# Shaping a minibinder for an L7Ae-family protein

The target is a ribosomal L7Ae/L30e/S12e/Gadd45 family protein from Candidatus Stercoripulliclostridium. Its binding site combines the N-terminal segment with a later strand and helix.

Target sequence: MKQSIIDLLSADKVIGLRQVNRGIGDDAIRCVLIAADTEERIRRELTALCRSRGVPVRFVPSKEELGKAVGIDVDCATVGILKVRSAVSANGLSTETK

Starting minibinder, 71 residues in three helices: DREEIIRDFKEILAEAERRGSIRRQARYARRRFKRLRRKYRRSPRAYRFFLTLRRLALAELEEALEEEENQ

This is the structural model for those sequences.
Amino acid sequence: MKQSIIDLLSADKVIGLRQVNRGIGDDAIRCVLIAADTEERIRRELTALCRSRGVPVRFVPSKEELGKAVGIDVDCATVGILKVRSAVSANGLSTETK
Amino acid sequence: DREEIIRDFKEILAEAERRGSIRRQARYARRRFKRLRRKYRRSPRAYRFFLTLRRLALAELEEALEEEENQ
Repeated sequence: MKQSIIDLLSADKVIGLRQVNRGIGDDAIRCVLIAADTEERIRRELTALCRSRGVPVRFVPSKEELGKAVGIDVDCATVGILKVRSAVSANGLSTETK
Repeated sequence: DREEIIRDFKEILAEAERRGSIRRQARYARRRFKRLRRKYRRSPRAYRFFLTLRRLALAELEEALEEEENQ
């Protein structure tokens, strides 16, 4: 069952290529969002990594839009949506911080 | 408030899904987003986030519509 991007924005997430790569390696990511205007090489490599690990990929129109969607003041090439954790971590222990 | 805005979009999209075809879903969503704009346009920060979510939601619906029409 396919969730909308709007639904995914409610989940905990990591931001940026380095954190997304680490999260994939830790098997912590259930979905990766990639901005369509990200450099072709980066898009291709990240998509291949996700495919090899069975991680779904969703595309967002632009880095500007993705950055705004996740609440940062800069362009964002990629975001990793974290897998649902046990109840201990999911109860909003940490809200938005700058 | 980001959470309230996200909730409003999720409610509209859930109702749009009940309209059946992707074309009807998109038409419904566009109408509802036009009304929703009024709720947030007095706050610049909320309005910018609203515009971002609207763009993302509509892009997904348009992509789905294109896939349906390319059968």

The binder's first helix lies against target Ile6 and Asp7, while its third spans target Ile5, Ile6, Arg58, Pro61, Glu65 and Ala69. All structures and binding outcomes here are computational estimates, and none has been measured. Each design is compared with the working design, the best so far.

## The core and its salt bridges

What do the larger side chains of p.Leu53Phe and p.Ala57Tyr do? Predicted affinity falls. Binder Phe53 extends beyond target Ile6 to Leu9 and Ala69, but Tyr57 finds no steady partner, and binder Phe49 loses target Ala69. The extra bulk may change how the third helix sits.

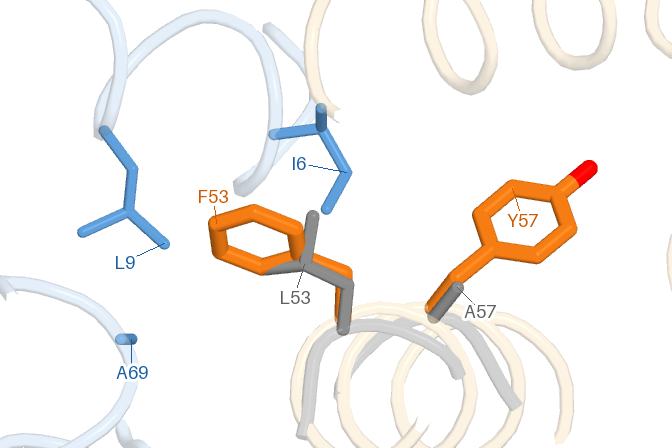
p.Leu53Phe and p.Ala57Tyr near target Ile6, Leu9 and Ala69, with old side chains gray, new ones orange and target residues blue. Each close-up shows one of several predicted models, with close polar atoms joined by dashes; a bond that most other predictions lack is treated as absent in the text.

How about p.Phe9His with p.Arg55Phe? The design ranks far worse and cannot be placed reliably on the target. Binder Phe9 only grazes target Ile6, but Arg55 forms a salt bridge with target Glu65, which phenylalanine cannot replace. Either replacement could be responsible.

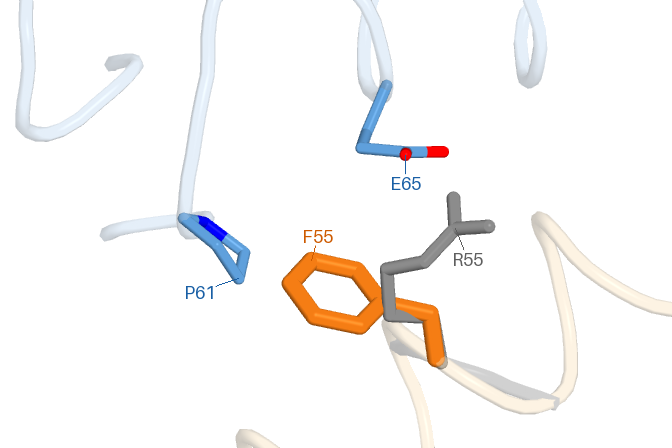
p.Arg55Phe beside target Pro61 and Glu65.

What follows from p.Arg2Lys, p.Leu53Ile and p.Glu60Met? Predicted affinity falls sharply, with no convincing complex. Binder Glu60 pairs with target Arg58 and hydrogen-bonds to the Ile5 backbone, jobs unsuited to methionine. Changing binder Arg2, against target Ala69 and Val70, or Leu53, against target Ile6, may also contribute.

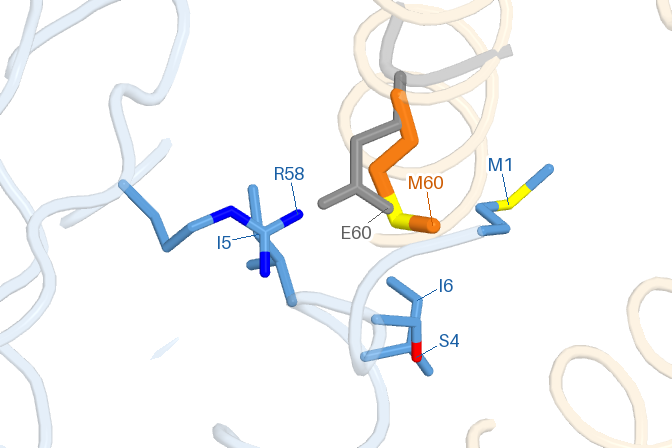
p.Glu60Met near target Ser4, Ile5 and Arg58.

## Around the target's N-terminal helix

How do p.Ile6Phe and p.Lys10Asn fare? Predicted affinity rises greatly, and both enter the working design. Where the binder's isoleucine only brushes target Ile6, Leu9 and Ser10, the larger phenylalanine rests against them, plausibly covering this mostly hydrophobic patch better. Binder Asn10 keeps the contact with target Asp7 and adds a hydrogen bond to its backbone, while binder Ala57 settles onto target Ile6. The two replacements' contributions cannot be separated here.

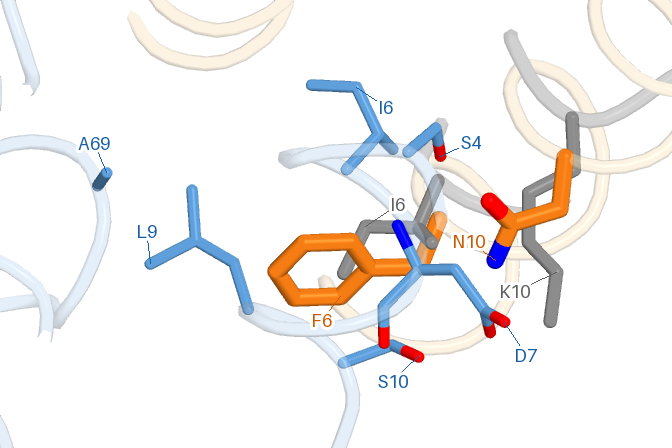
p.Ile6Phe and p.Lys10Asn facing target Ile6, Asp7, Leu9 and Ser10.

What about the conservative pair p.Phe49Tyr and p.Glu60Asp? It is predicted to be strongly deleterious. With its added hydroxyl, binder residue 49 leaves target Ala69 and merely skims Lys68. Binder Asp60 loses target Ser4 but holds Ile5 and Arg58, and binder Glu67 gains a salt bridge to target Lys2.

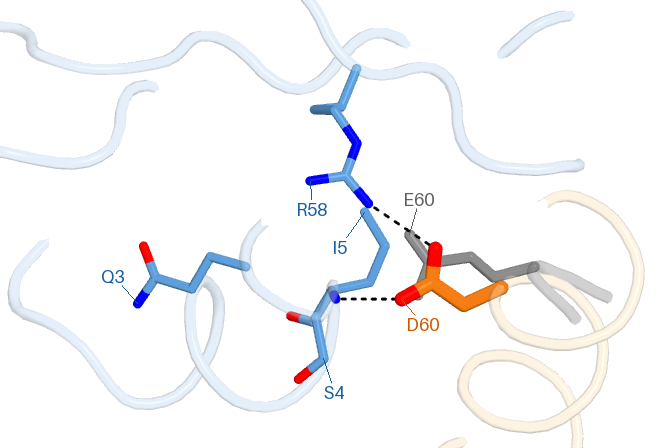
p.Glu60Asp near target Ser4, Ile5 and Arg58.

Where do p.Leu13Ala, p.Glu17Lys and p.Leu53Asp lead? This design ranks far lower, with no dependable binding arrangement. Both binder leucines normally cover target Ile6, while Glu17 lies at the fringe by target Met1. Shrinking one leucine and putting a charge in place of the other probably dismantles that hydrophobic cover.

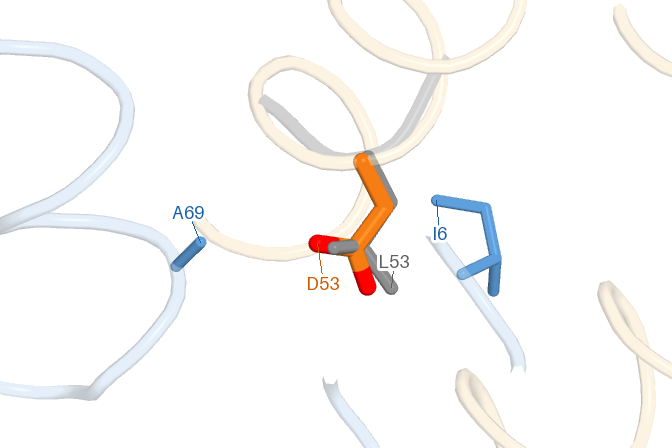
p.Leu53Asp overlaid on the working design's pose, near target Ile6 and Ala69.

What happens with p.Asn10Lys and p.Ala57Thr? They are predicted to be neutral and are not kept. Binder Lys10 trades target Asp7 for contact with Ile6 and a hydrogen bond to Ser10, while Thr57 meets target Ile6 more loosely than alanine. Tolerance of lysine's return suggests that binder Phe6 drives most of the earlier gain.

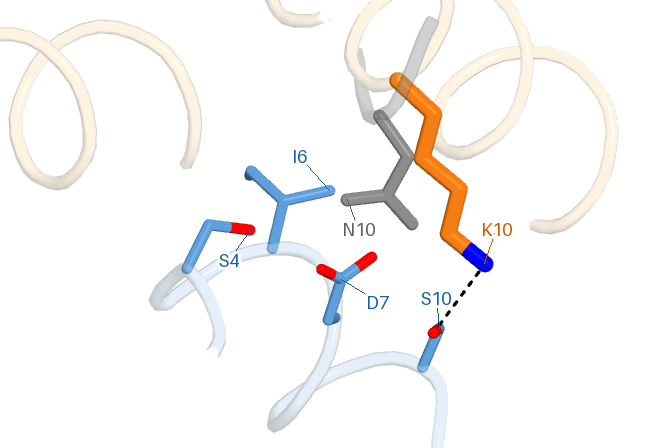
p.Asn10Lys facing target Ile6, Asp7 and Ser10.

## The edges of the site

How does the trio p.Glu3Arg, p.Glu60Asp and p.Ala64Gln compare? It ranks higher and becomes the working design. Binder residue 3 still has no steady partner, Gln64 just reaches target Arg58, and Asp60 preserves the bonds to target Ile5 and Arg58. Binder Ala59 now meets target Pro61, and Glu67 pairs with target Lys2, perhaps because the shorter acid draws the helix closer. No single replacement earns the credit, but Tyr49 now looks the likelier cause of the earlier loss alongside Asp60.

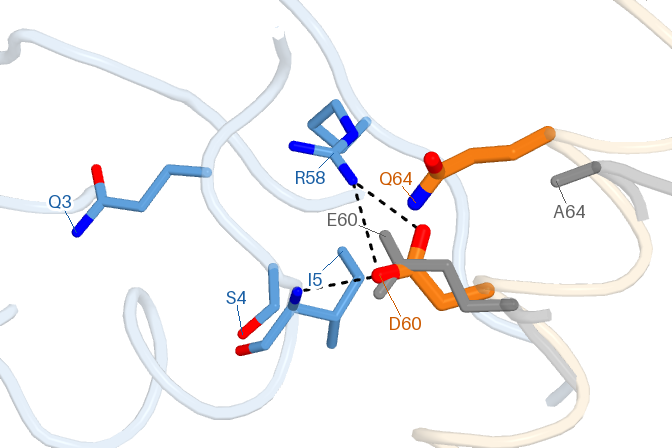
p.Glu60Asp and p.Ala64Gln near target Gln3, Ser4, Ile5 and Arg58.

What do p.Arg2Lys, p.Ile22Leu and p.Glu66Arg bring? Predicted affinity holds about level, so the working design stays. Binder Lys2 touches target Gly71 more lightly than arginine does, suggesting that this contact matters little. Binder positions 22 and 66 engage the target neither before nor after.

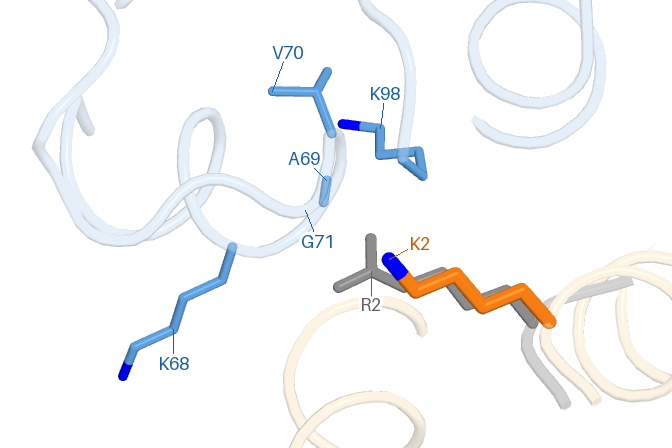
p.Arg2Lys beside target Ala69, Val70 and Gly71.

And p.Glu17Ala, p.Ile22Leu and p.Glu68Ala? The design ranks about the same and is set aside. Alanine at binder position 17 gives up target Met1, apparently a dispensable contact, and the other positions remain outside the interface.

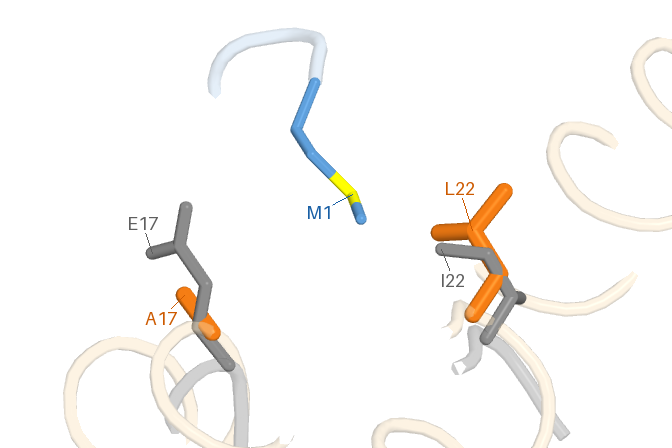
p.Glu17Ala and p.Ile22Leu, shown with target Met1.

## Across the site, from target Pro61 to Asp7

What is the effect of p.Ala57Val, p.Ala59Asp and p.Glu67Gln? Predicted affinity falls steeply. Binder Val57 still meets target Ile6, but charged Asp59 hardly engages the target's nonpolar Pro61, and neutral Gln67 drops the salt bridge to target Lys2. Binder Asp60 also loses target Ile5, suggesting that this end of the helix loosens.

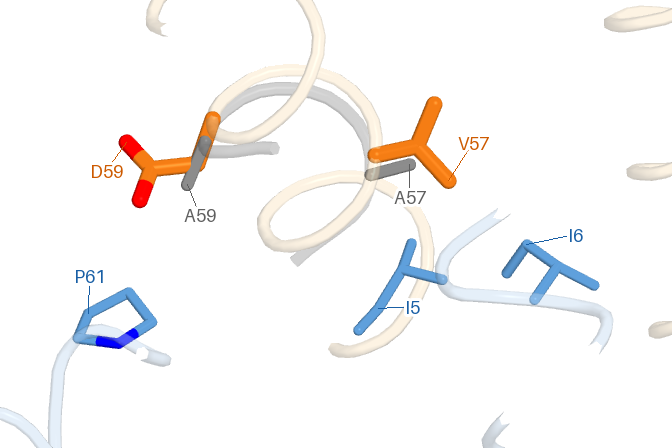
p.Ala57Val and p.Ala59Asp near target Ile5, Ile6 and Pro61.

How do p.Asn10Arg and p.Leu65Ile rank? Roughly level with the working design, which is retained. Binder Arg10 makes a salt bridge with target Asp7 in place of asparagine's hydrogen bond to the backbone, seemingly an even trade. Binder position 65 has no steady partner either way.

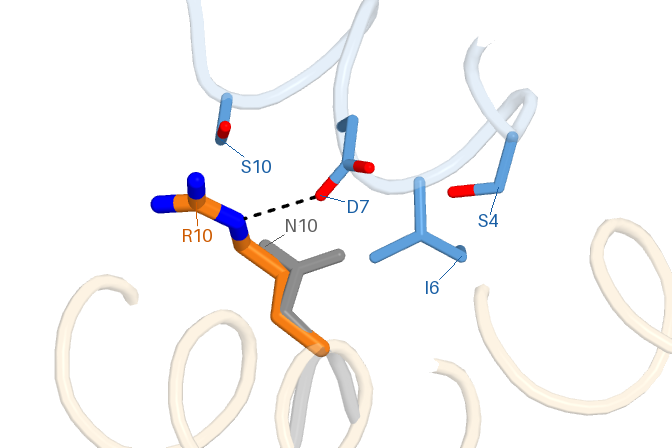
p.Asn10Arg facing target Ser4, Asp7 and Ser10.

What comes of p.Phe49Trp, p.Leu56Phe and p.Glu67Met? Together they are predicted to be highly deleterious. Binder Phe56 reaches beyond target Pro61 to Ile5, Leu9, Val60, Glu65 and Leu66, and Trp49 keeps target Ala69. However, binder Thr52 loses target Lys68 and Ala69, Ala57 loses target Ile6, and Met67 cannot pair with target Lys2. The larger rings may gain local contacts at their neighbors' expense.

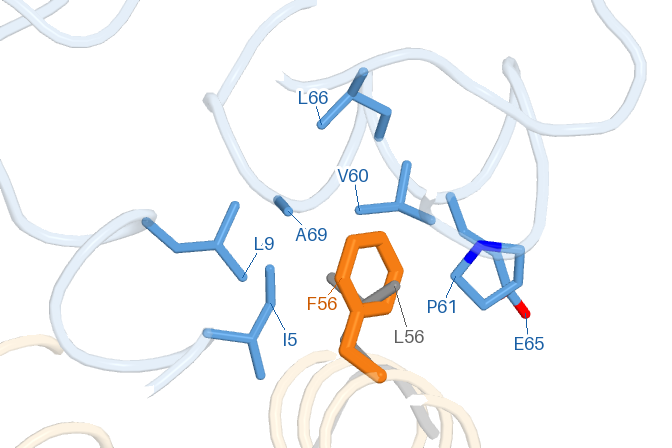
p.Leu56Phe among target Ile5, Leu9, Val60, Pro61, Glu65 and Leu66.

What about p.Phe6Tyr, p.Arg55Ile and p.Ala57Val? The design ranks much worse, and its placement is uncertain. Tyrosine brings a hydroxyl toward target Ile6 and Leu9, isoleucine removes the charge that pairs with target Glu65, and valine adds bulk beside target Ile6. Any of these could contribute.

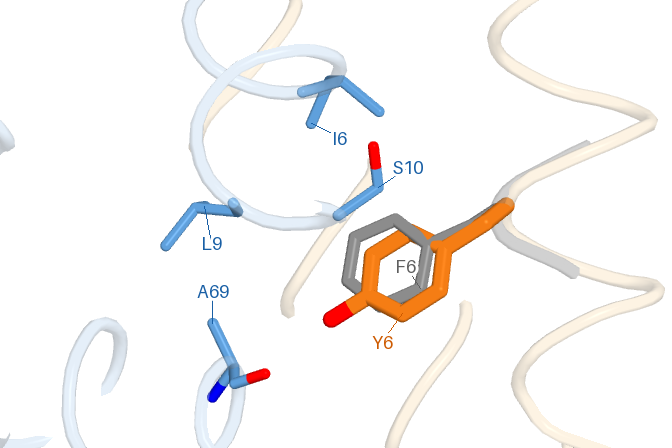
p.Phe6Tyr overlaid on the working design's pose, near target Ile6, Leu9 and Ser10.

How do p.Asp1Ser, p.Asn10Gln and p.Arg54Val play out? Predicted affinity is essentially unchanged, and none is adopted. Binder Gln10 hydrogen-bonds to target Ser10 as well as Asp7, while binder positions 1 and 54 stay unengaged. Binder Phe9 takes over from Phe6 against target Ile6, and Ala59 leaves target Pro61, so gains and losses may cancel.

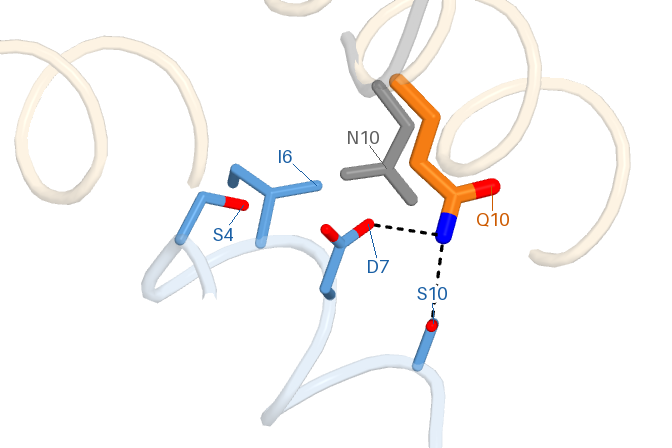
p.Asn10Gln facing target Ile6, Asp7 and Ser10.

Where do p.Arg2Glu, p.Phe6Ile and p.Leu36Lys land? Far lower in the ranking, without a credible complex. Removing the binder's ring from target Ile6, Leu9 and Ser10 is a plausible cause. Still, the starting design docks with isoleucine there, so the charge reversal beside target Gly71 or the lysine in the binder's second helix may share the blame.

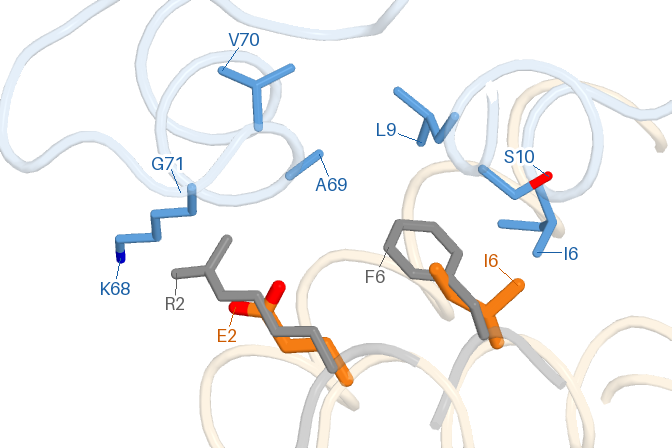
p.Phe6Ile and p.Arg2Glu near target Ile6, Leu9, Ser10 and Gly71.

What do the aromatic replacements p.Asn10Phe and p.Arg48Tyr do? Predicted affinity falls a long way. Binder Phe10 still touches target Asp7 but offers no side-chain hydrogen bond, and binder position 48 remains unengaged. Binder Ala59 and Glu67 also lose target Pro61 and Lys2, distant effects that the local contacts do not explain.

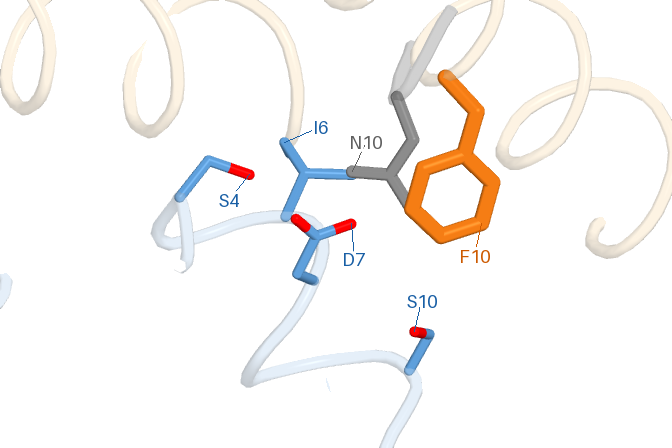
p.Asn10Phe facing target Ser4, Ile6, Asp7 and Ser10.

## The whole interface

The best design carries p.Glu3Arg, p.Ile6Phe, p.Lys10Asn, p.Glu60Asp and p.Ala64Gln. It ranks far better than the start, with a confidently predicted interface.

Its sequence: DRREIFRDFNEILAEAERRGSIRRQARYARRRFKRLRRKYRRSPRAYRFFLTLRRLALADLEEQLEEEENQ

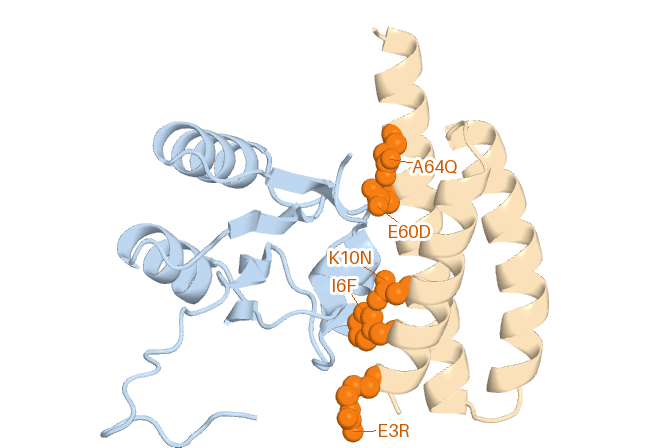
The final complex, with the target pale blue, the binder pale orange and side chains that differ from the start as orange spheres.

The predictions favor a hydrophobic cover over target Ile6, built from binder Phe6, Leu13, Leu53 and a small Ala57. Alongside it, binder Phe49 and Thr52 meet target Ala69, while binder Leu56 and Ala59 meet target Pro61. Binder position 10 appears to need polarity, with asparagine, glutamine, lysine and arginine all tolerated near target Asp7 and Ser10.

Around this core, the favored designs match charges: binder Arg55 with target Glu65, an acid at binder position 60 with target Arg58 and the Ile5 backbone, and binder Glu67 with target Lys2. Because replacements come in groups, individual roles remain inferences. Overall, the predictions favor keeping those salt bridges and avoiding charge on the hydrophobic patches, phenylalanine at binder position 10, and extra aromatic bulk along the third helix.